Side-chain substitutions in a minibinder against a CheW-like domain

The starting design was a helical minibinder of 63 residues, modelled against a CheW-like domain-containing protein from Rhodanobacteraceae.

Target sequence: MNTASPRTRMPPVEATDQSWLVFALAGQRYAAPLAQVGEVLRDGELTPVPGAAPDLLGIRHLRGQIVPVMDGRRRLDLAQQPPADAASIRVVMLQVAGQTVGFRVDAIGELIHPAADAIEPPPAGRGPRTGDPVKGVVPVDGGFVALLDVARLCRVPGEA

Starting binder sequence: SSELRKLLAKYKDPKYLMQAIVMFMIQTNSPEVRKELFEIAEEAAEKYGMNEQLEFLRKHFGQ

The two are predicted to dock like this:
Amino acid sequence: MNTASPRTRMPPVEATDQSWLVFALAGQRYAAPLAQVGEVLRDGELTPVPGAAPDLLGIRHLRGQIVPVMDGRRRLDLAQQPPADAASIRVVMLQVAGQTVGFRVDAIGELIHPAADAIEPPPAGRGPRTGDPVKGVVPVDGGFVALLDVARLCRVPGEA
Amino acid sequence: SSELRKLLAKYKDPKYLMQAIVMFMIQTNSPEVRKELFEIAEEAAEKYGMNEQLEFLRKHFGQ
């Protein structure tokens, strides 16, 4: 594990850019920067927002604040079938520009710490040029983890 | 009118306009911004028939 000199080790203060929380959506693995994850809650009751776009599931009250909760599958254009294990559903509280947005996912996975040179460009049709929230991919055992740009993930659709 | 009205004018579809209003209501601590958001929502309710949506906003973000 510690085979390199101290100068080649990543500093602890930069763990926020190196650590990613993995979660599952529709059999695919995605991740958000751990520094932008507040807390992870079980799925819970939401107040629907009438007339809003379907990717906004609703709002919930959390410690005196109103928090919007987004549907992760809809936000990433994934299959809308319910997950096989409803008990695994979580809401990941994402921090963006000083605000909290809940992001409902099928299940929480592990933390990963990819080296910068292990991050590959997003697949064709994904990435910042298309406005897609996937900013890169990391090979892992048995597949890939898609790394998300949280600000782009939480943007209201229909803005130019 | 303000920069907020310019920003929200980009949402021509009422459902995305409503979503944007909710997101801005959640973000702001400014009573002035909240008042302007309610004015925009009232105008949208008259224009698009979004009275249920306006009542939702009053219930959850009203003073």
């Amino acid at each position: 594990m510690n085979t390199a000199s101290p100068r080649t080790r990543m500093p602890p203060v930069e763990a926020t850019d190196q650590s990613w929380l993995v979660f599952a959506l529709a059999g695919q693995r995605y991740a958000a920067p751990l520094a932008q994850v507040g807390e992870v809650l079980r799925d819970g009751e939401l107040t629907p927002v009438p007339g809003a776009a379907p990717d906004l599931l609703g709002i919930r009250h959390l410690r005196g604040q109103i928090v919007p909760v987004m549907d992760g599958r809809r936000r990433l254009d994934l299959a809308q079938q319910p997950p096989a294990d409803a008990a695994s559903i979580r809401v990941v509280m994402l921090q963006v520009a000083g605000q909290t947005v809940g992001f409902r996912v099928d299940a929480i996975g592990e933390l990963i710490h990819p080296a910068a040179d292990a991050i590959e460009p997003p697949p064709a049709g994904r990435g910042p040029r298309t406005g897609d929230p996937v900013k890169g991919v990391v090979p892992v055992d048995g597949g890939f983890v898609a790394l998300l740009d949280v600000a782009r993930l939480c943007r209201v659709p229909g803005e130019a | 009118s303000s920069e907020l009205r310019k920003l929200l004018a980009k949402y021509k579809d009422p459902k995305y306009l409503m979503q944007a209003i909710v997101m801005f209501m959640i973000q702001t601590n400014s009573p002035e911004v909240r008042k302007e958001l309610f004015e925009i929502a009232e105008e949208a309710a008259e224009k698009y028939g979004m009275n249920e949506q306006l009542e939702f906003l009053r219930k959850h973000f009203g003073q």

The binder met the target mainly through its second and fourth helices. Helix 2 lay across the target loop bearing Val49, Ala52, Ala53 and Leu56, and reached the target's strand residues Ile66 and Pro68. Together with the binder's loop residue Tyr11, it also touched the target's tail, from Val156 to Glu159. Helix 4 covered target Val49, Pro50, Gly51 and Ile59, with the binder's Phe61 beside target Ile66.

Every structure and effect reported here came from a computer prediction, not a measurement. Each candidate carried one substitution in the binder and was compared with the current lead, initially the starting design.

With p.Glu52Val, in helix 4, computed binding stayed about level. Valine rested against target Pro50 as glutamate had, and the binder's Lys15 and Met18 picked up contacts along the same target loop. The negative charge appeared dispensable, but the added contacts brought no benefit, and the lead was unchanged.

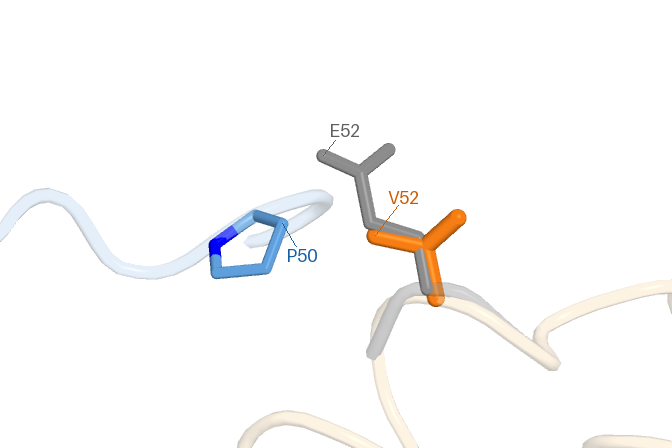
Binder p.Glu52Val beside target Pro50, with the old side chain in gray, the new one in orange and target residues in blue. Each close-up shows one of several predicted models, with close polar atoms joined by dashes; only those that persist from model to model count as bonds in the text.

The substitution p.Phe56Arg was predicted to destabilize the complex severely. In helix 4, the phenylalanine had covered target Val49, Pro50 and Ile59, whereas the arginine variant could not be placed reliably. Those target side chains are all nonpolar, so the likely cost was trading a broad hydrophobic ring for a charge that needs water or a polar partner.

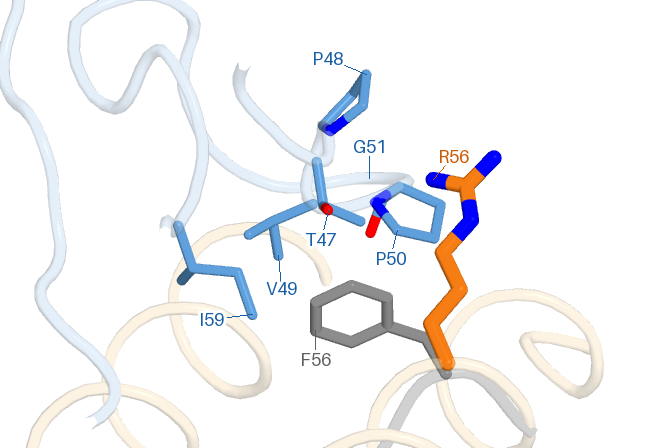
Binder p.Phe56Arg, laid onto the earlier design's pose, with target Val49, Pro50 and Ile59.

Shortening a side chain with p.Glu52Ala made little difference to predicted binding. Alanine only grazed target Pro50, where glutamate had made firmer contact. Taken with the valine result, this suggested that binder position 52 contributed little through either charge or bulk. Glutamate stayed.

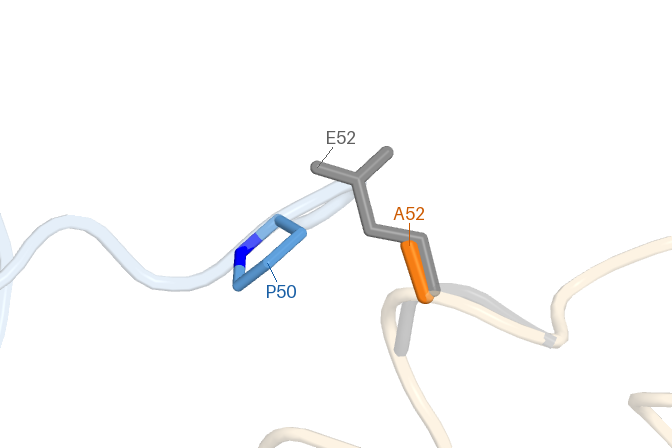
Binder p.Glu52Ala next to target Pro50.

The candidate carrying p.Gln53Lys was predicted to bind more weakly. The helix 4 glutamine had lain against target Pro50 and Gly51, and with lysine no dependable binding arrangement emerged. A positive charge may be unwelcome by this uncharged stretch of loop, though there were no trustworthy new contacts to test that idea.

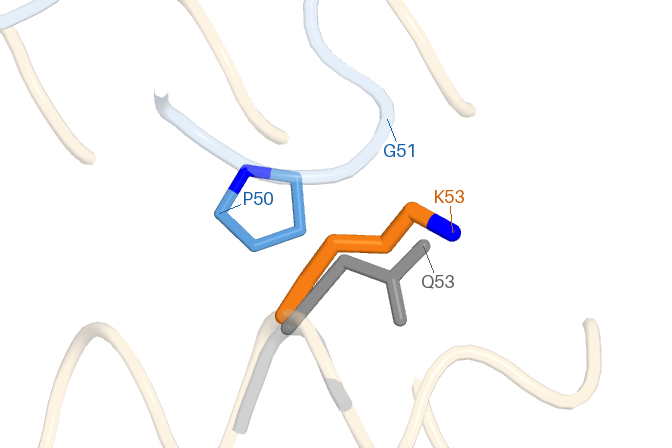
Binder p.Gln53Lys with target Pro50 and Gly51.

Computed binding went down with p.Ile26Phe. Isoleucine in helix 2 had nestled against Ile66 and Pro68 on a target strand, but the variant's position on the target was uncertain. Both side chains are hydrophobic, so shape was the more plausible problem: a rigid aromatic ring may not fit where a smaller, branched group did.

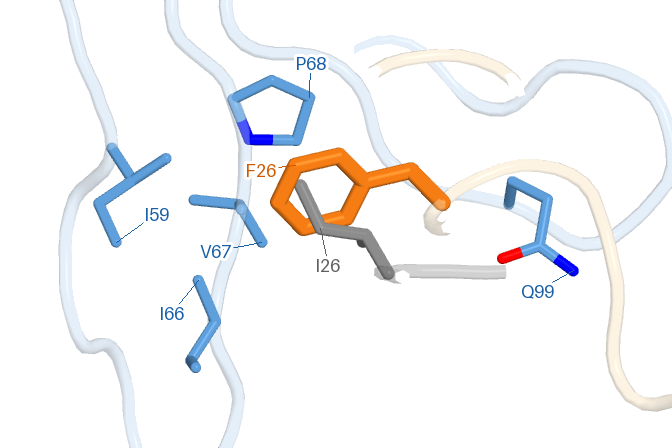
Binder p.Ile26Phe among target Ile59, Ile66, Pro68 and Gln99.

Introducing p.Ala20Gln left the predicted stability of the complex much as it was. Like alanine, the glutamine in helix 2 touched target Val156, while the binder's Tyr11 lost its hydrogen bond and packing with target Glu159. There seemed to be room for a longer, polar side chain, but no reward for it, and alanine was retained.

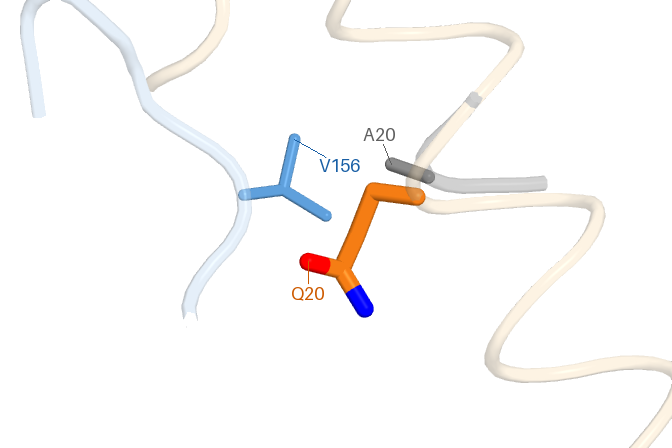
Binder p.Ala20Gln against target Val156.

For p.Gln27His, computed binding was essentially unchanged. The helix 2 glutamine had only brushed target Gln99. Histidine packed against target Pro68 and Gln99 and hydrogen-bonded to the backbone of target Thr100, and the binder's Lys12 reached target Ala160. A new hydrogen bond often just replaces one to water, which may be why the fuller interface did not displace the lead.

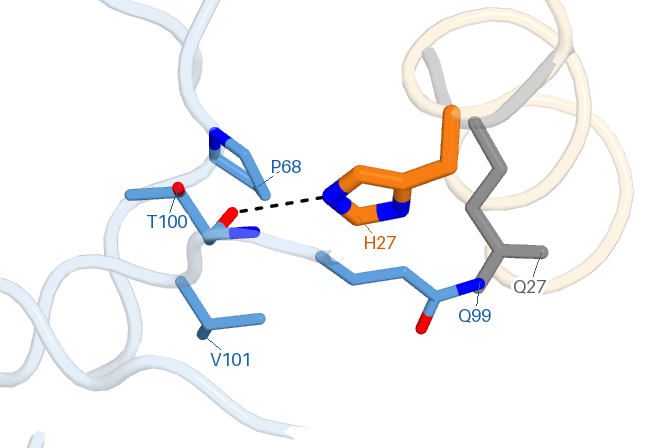
Binder p.Gln27His with target Pro68, Gln99, Thr100 and Val101.

The substitution p.Met18Thr was predicted to stabilize the complex, and this candidate became the current lead. Methionine in helix 2 had leaned on target Val49, while threonine sat against target Gly51 and Ala52. The binder's Lys15 gained a backbone-to-backbone hydrogen bond with target Ala53, although its Tyr11 lost the bond to target Glu159.

A short side chain plausibly let the helix settle against these small loop residues. The backbone bond was unlikely to be the whole explanation, since it had also appeared with p.Glu52Val to no effect.

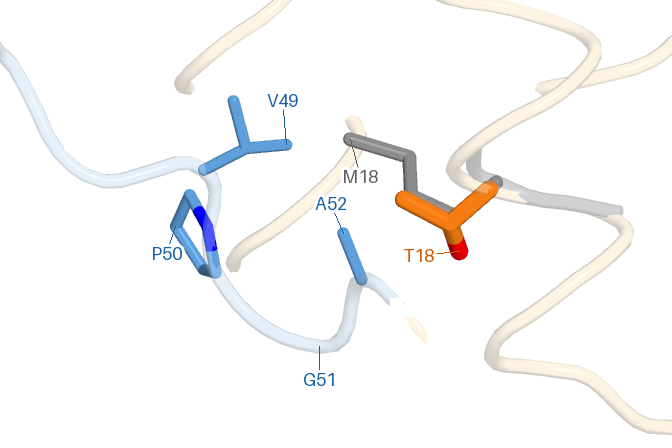
Binder p.Met18Thr along target Val49, Pro50, Gly51 and Ala52.

On this new background, p.Met23Lys lowered computed binding. The helix 2 methionine had bridged target Pro68 and Val156, whereas lysine merely skimmed target Gln99, Cys154 and Val156. The two side chains are similar in length, but the charged tip of lysine was presumably a poor match for that nonpolar surface.

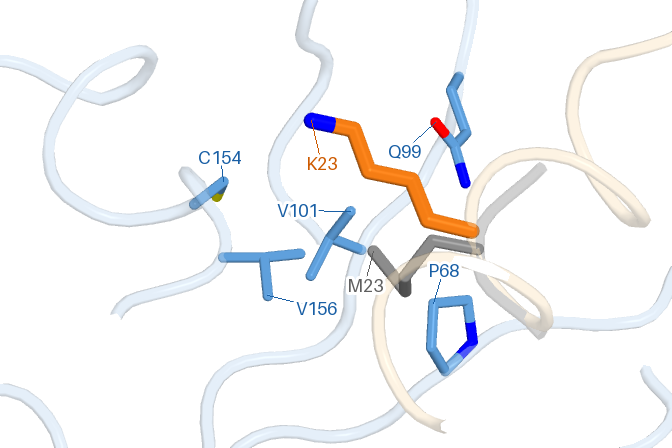
Binder p.Met23Lys among target Pro68, Gln99, Cys154 and Val156.

With p.Tyr11Asn, the binder was predicted to bind more weakly. The loop tyrosine had rested on Val156 and Gly158 in the target's tail, and asparagine found no lasting partner. The binder's Thr18 also left target Gly51 and Ala52, and its Lys15 lost the backbone bond to target Ala53, a backbone that its Gln19 now bonded to instead. On this lead, the large ring may have helped to hold the neighboring helix in place.

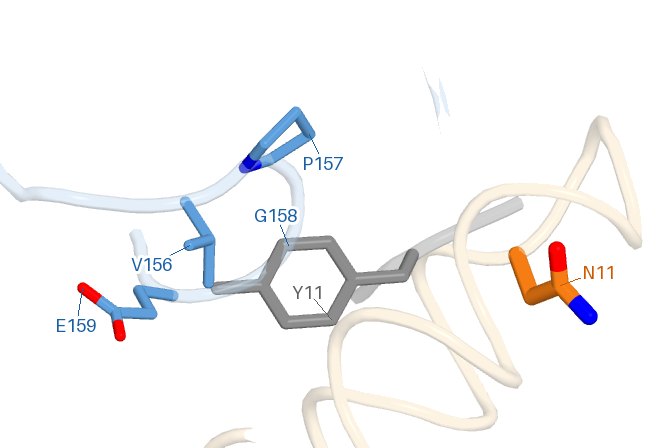
Binder p.Tyr11Asn beside the target's tail, from Val156 to Glu159.

Tried on the lead containing Thr18, p.Gln53Lys sent computed binding sharply down. Glutamine had again been lying on target Pro50 and Gly51, and the lysine variant again lacked a credible placement. The change in helix 2 had evidently not made lysine acceptable in helix 4.

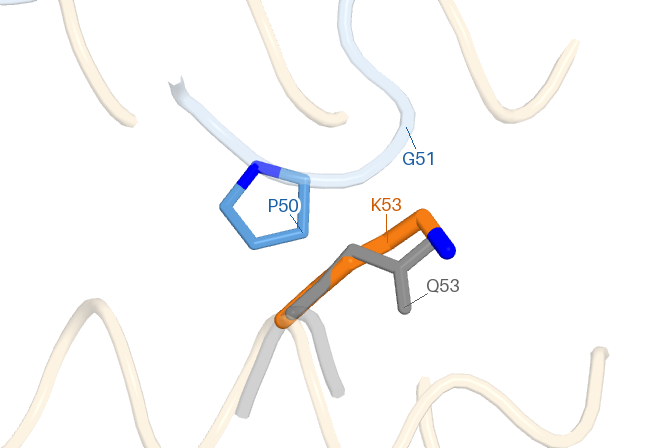
Binder p.Gln53Lys near Pro50 and Gly51 of the target loop.

The substitution p.Gln27Ile was predicted to destabilize the complex. Isoleucine pressed against target Gln99, which the binder's glutamine had hardly reached, so lost contacts did not explain the decline. As histidine had been tolerated, this position may prefer a side chain capable of hydrogen bonding beside its polar neighbor on the target.

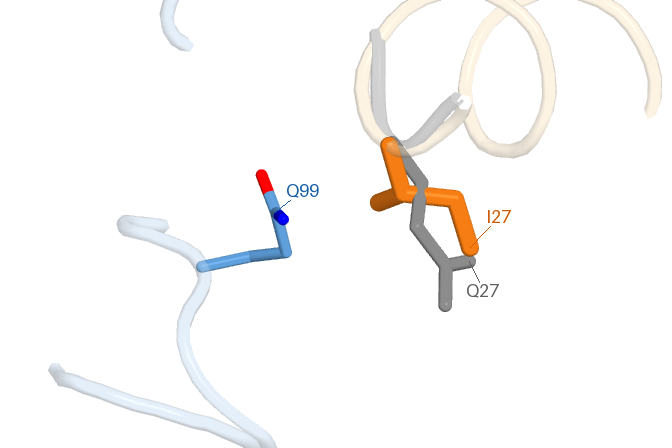
Binder p.Gln27Ile facing target Gln99.

The candidate with p.Gln19Val was predicted to bind much more tightly and took over as the current lead. Glutamine in helix 2 had touched target Leu56 and Val156; valine kept these and added target Ala52 and Ala53. The binder's Ala20 now met target Val156, and its Met23 reached target Met70 and made a hydrogen bond involving backbone with target Gln99. Its Lys15 let go of target Ala52.

The target residues around position 19 formed a nonpolar hollow between loop and tail. A compact hydrophobic side chain probably filled it without the cost of shielding a polar amide from water.

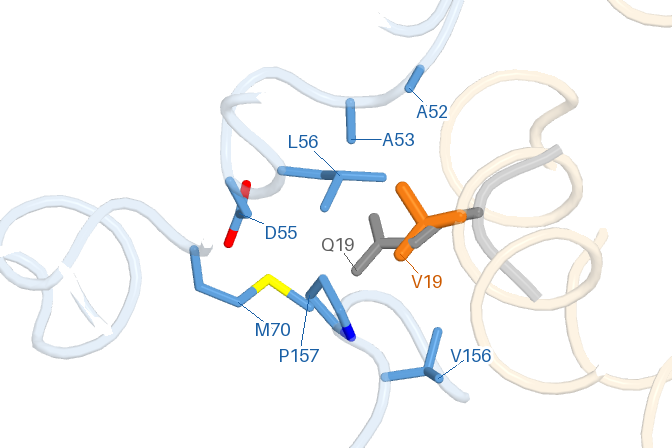
Binder p.Gln19Val surrounded by target Ala52, Ala53, Leu56 and Val156.

With Thr18 and Val19 both in place, p.Met23Lys was predicted to weaken binding drastically. Methionine had spanned target Pro68, Met70 and Val156, besides bonding with target Gln99, and the lysine variant had no reliable position on the target. The penalty exceeded the earlier one, perhaps because the charge now intruded on a more complete hydrophobic patch.

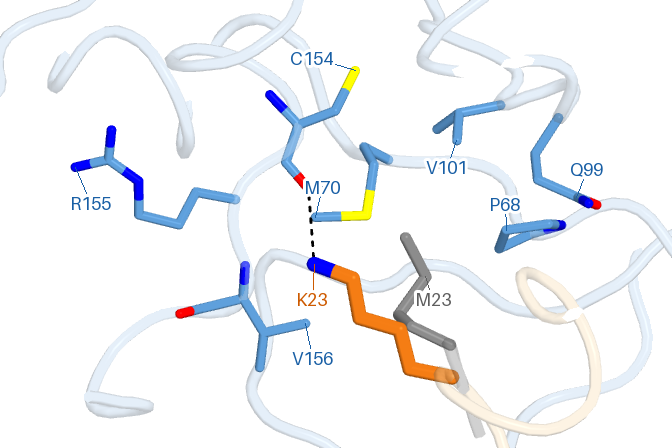
Binder p.Met23Lys with target Pro68, Met70, Gln99 and Val156.

The conservative exchange p.Lys15Arg was about neutral for computed binding. Arginine in helix 2 kept both the packing and the backbone-to-backbone hydrogen bond with target Ala53, as expected for a bond that uses no side-chain atoms. The binder's Met23 lost its links to target Met70 and Gln99 at no evident cost. Lysine remained in the lead.

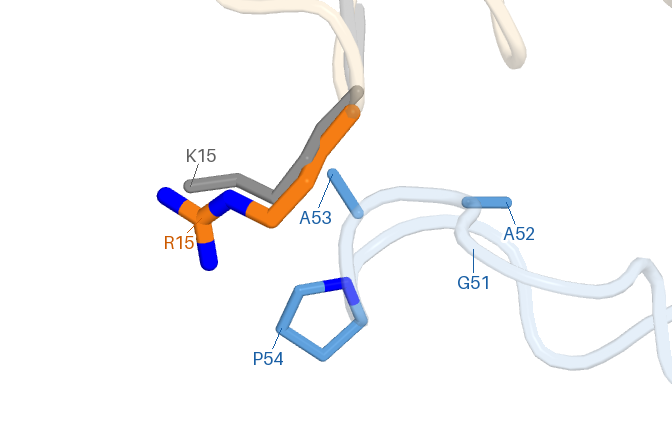
Binder p.Lys15Arg alongside target Gly51, Ala52, Ala53 and Pro54.

When p.Tyr11Asn was made on the lead containing Val19, predicted binding hardly moved. Tyrosine had contacted target Val156, Gly158 and Glu159, hydrogen-bonding to the last. Asparagine instead packed on target Pro157 and bonded to its backbone. The binder's Leu7 and Lys10 also met the tail, while its Val19 and Ala20 lost target Val156 and its Met23 lost target Pro68.

The tail appeared able to find an alternative arrangement here, so the effect of this substitution depended on the background. Tyrosine was kept.

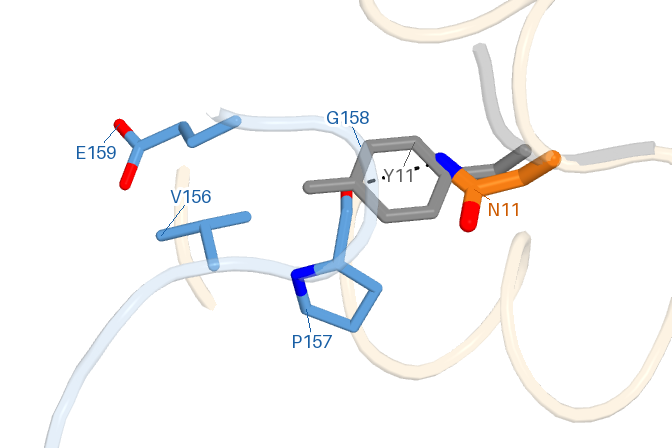
Binder p.Tyr11Asn with target Val156, Pro157, Gly158 and Glu159.

Computed binding held roughly steady with p.Gln53Pro. Proline made only glancing contact with target Pro50 and Gly51, on which glutamine had packed. The binder's Tyr11 gained a bond to the backbone of target Val156 and lost its packing on target Glu159, and its Ala20 moved off target Val156. Proline often disrupts helices, but perhaps sat early enough in helix 4 to be tolerated. The lead did not change.

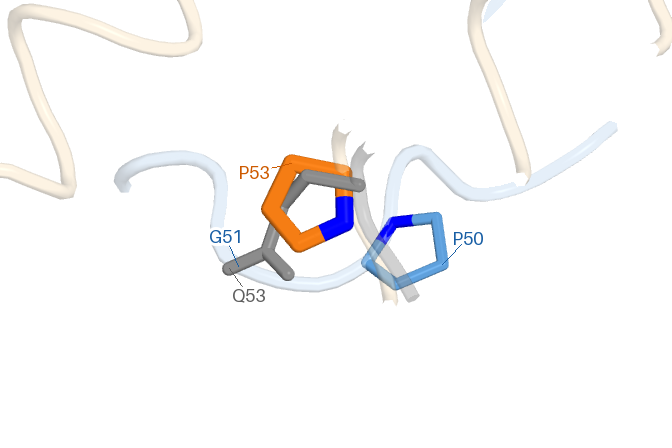
Binder p.Gln53Pro opposite target Pro50 and Gly51.

On the same lead, p.Gln53Lys was predicted to destabilize the complex greatly. This time lysine kept glutamine's packing on target Pro50 and Gly51 and even hydrogen-bonded to the Gly51 backbone, while the binder's Met23 lost its bond with target Gln99. These contacts did not account for so large a drop. Since proline was tolerated, the trouble probably lay with lysine itself, possibly its charge, rather than with the removal of glutamine.

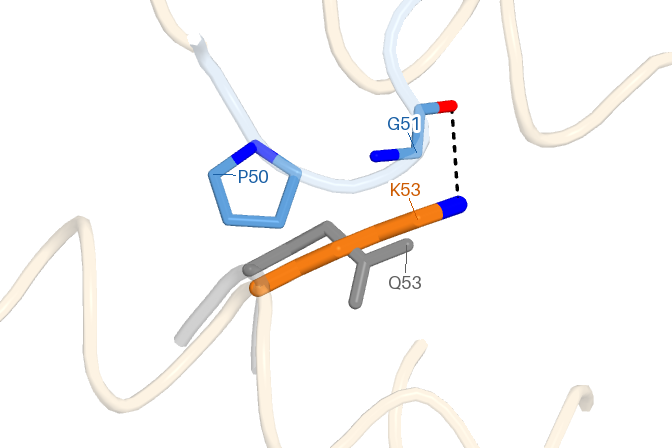
Binder p.Gln53Lys shown with target Pro50 and Gly51.

The best design overall carried p.Met18Thr + p.Gln19Val. It was predicted to bind far more tightly than the starting design, and its interface was modelled with confidence.

Final binder sequence: SSELRKLLAKYKDPKYLTVAIVMFMIQTNSPEVRKELFEIAEEAAEKYGMNEQLEFLRKHFGQ

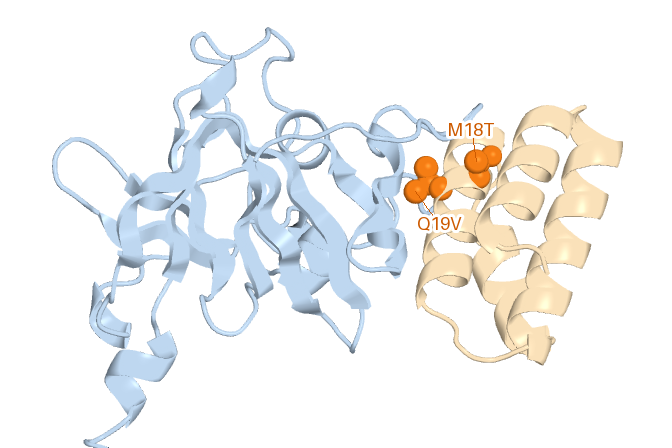
The whole final complex, with the target in pale blue, the binder in pale orange and the side chains that differ from the start as orange spheres.

Against this target, the predictions favored close, largely nonpolar packing. In binder helix 2, they preferred a short threonine at position 18, against target Gly51 and Ala52, and above all a compact valine at 19, among target Ala52, Ala53, Leu56 and Val156. They favored keeping the flexible, hydrophobic Met23 over target Pro68 and Met70, and the branched Ile26 on target Ile66 and Pro68. In helix 4, they favored the aromatic Phe56 across target Val49, Pro50 and Ile59.

Binder positions 15, 20 and 52 accepted the alternatives tried without a predicted gain. Position 27 did best with polar glutamine or histidine, and tyrosine was the safer choice at 11, where asparagine was tolerated on only one background. The predictions argued against lysine at 23 or 53, arginine at 56, phenylalanine at 26 and isoleucine at 27. Extra contacts alone were a poor guide: computed binding rose when smaller, uncharged side chains fitted against the target loop around Ala52.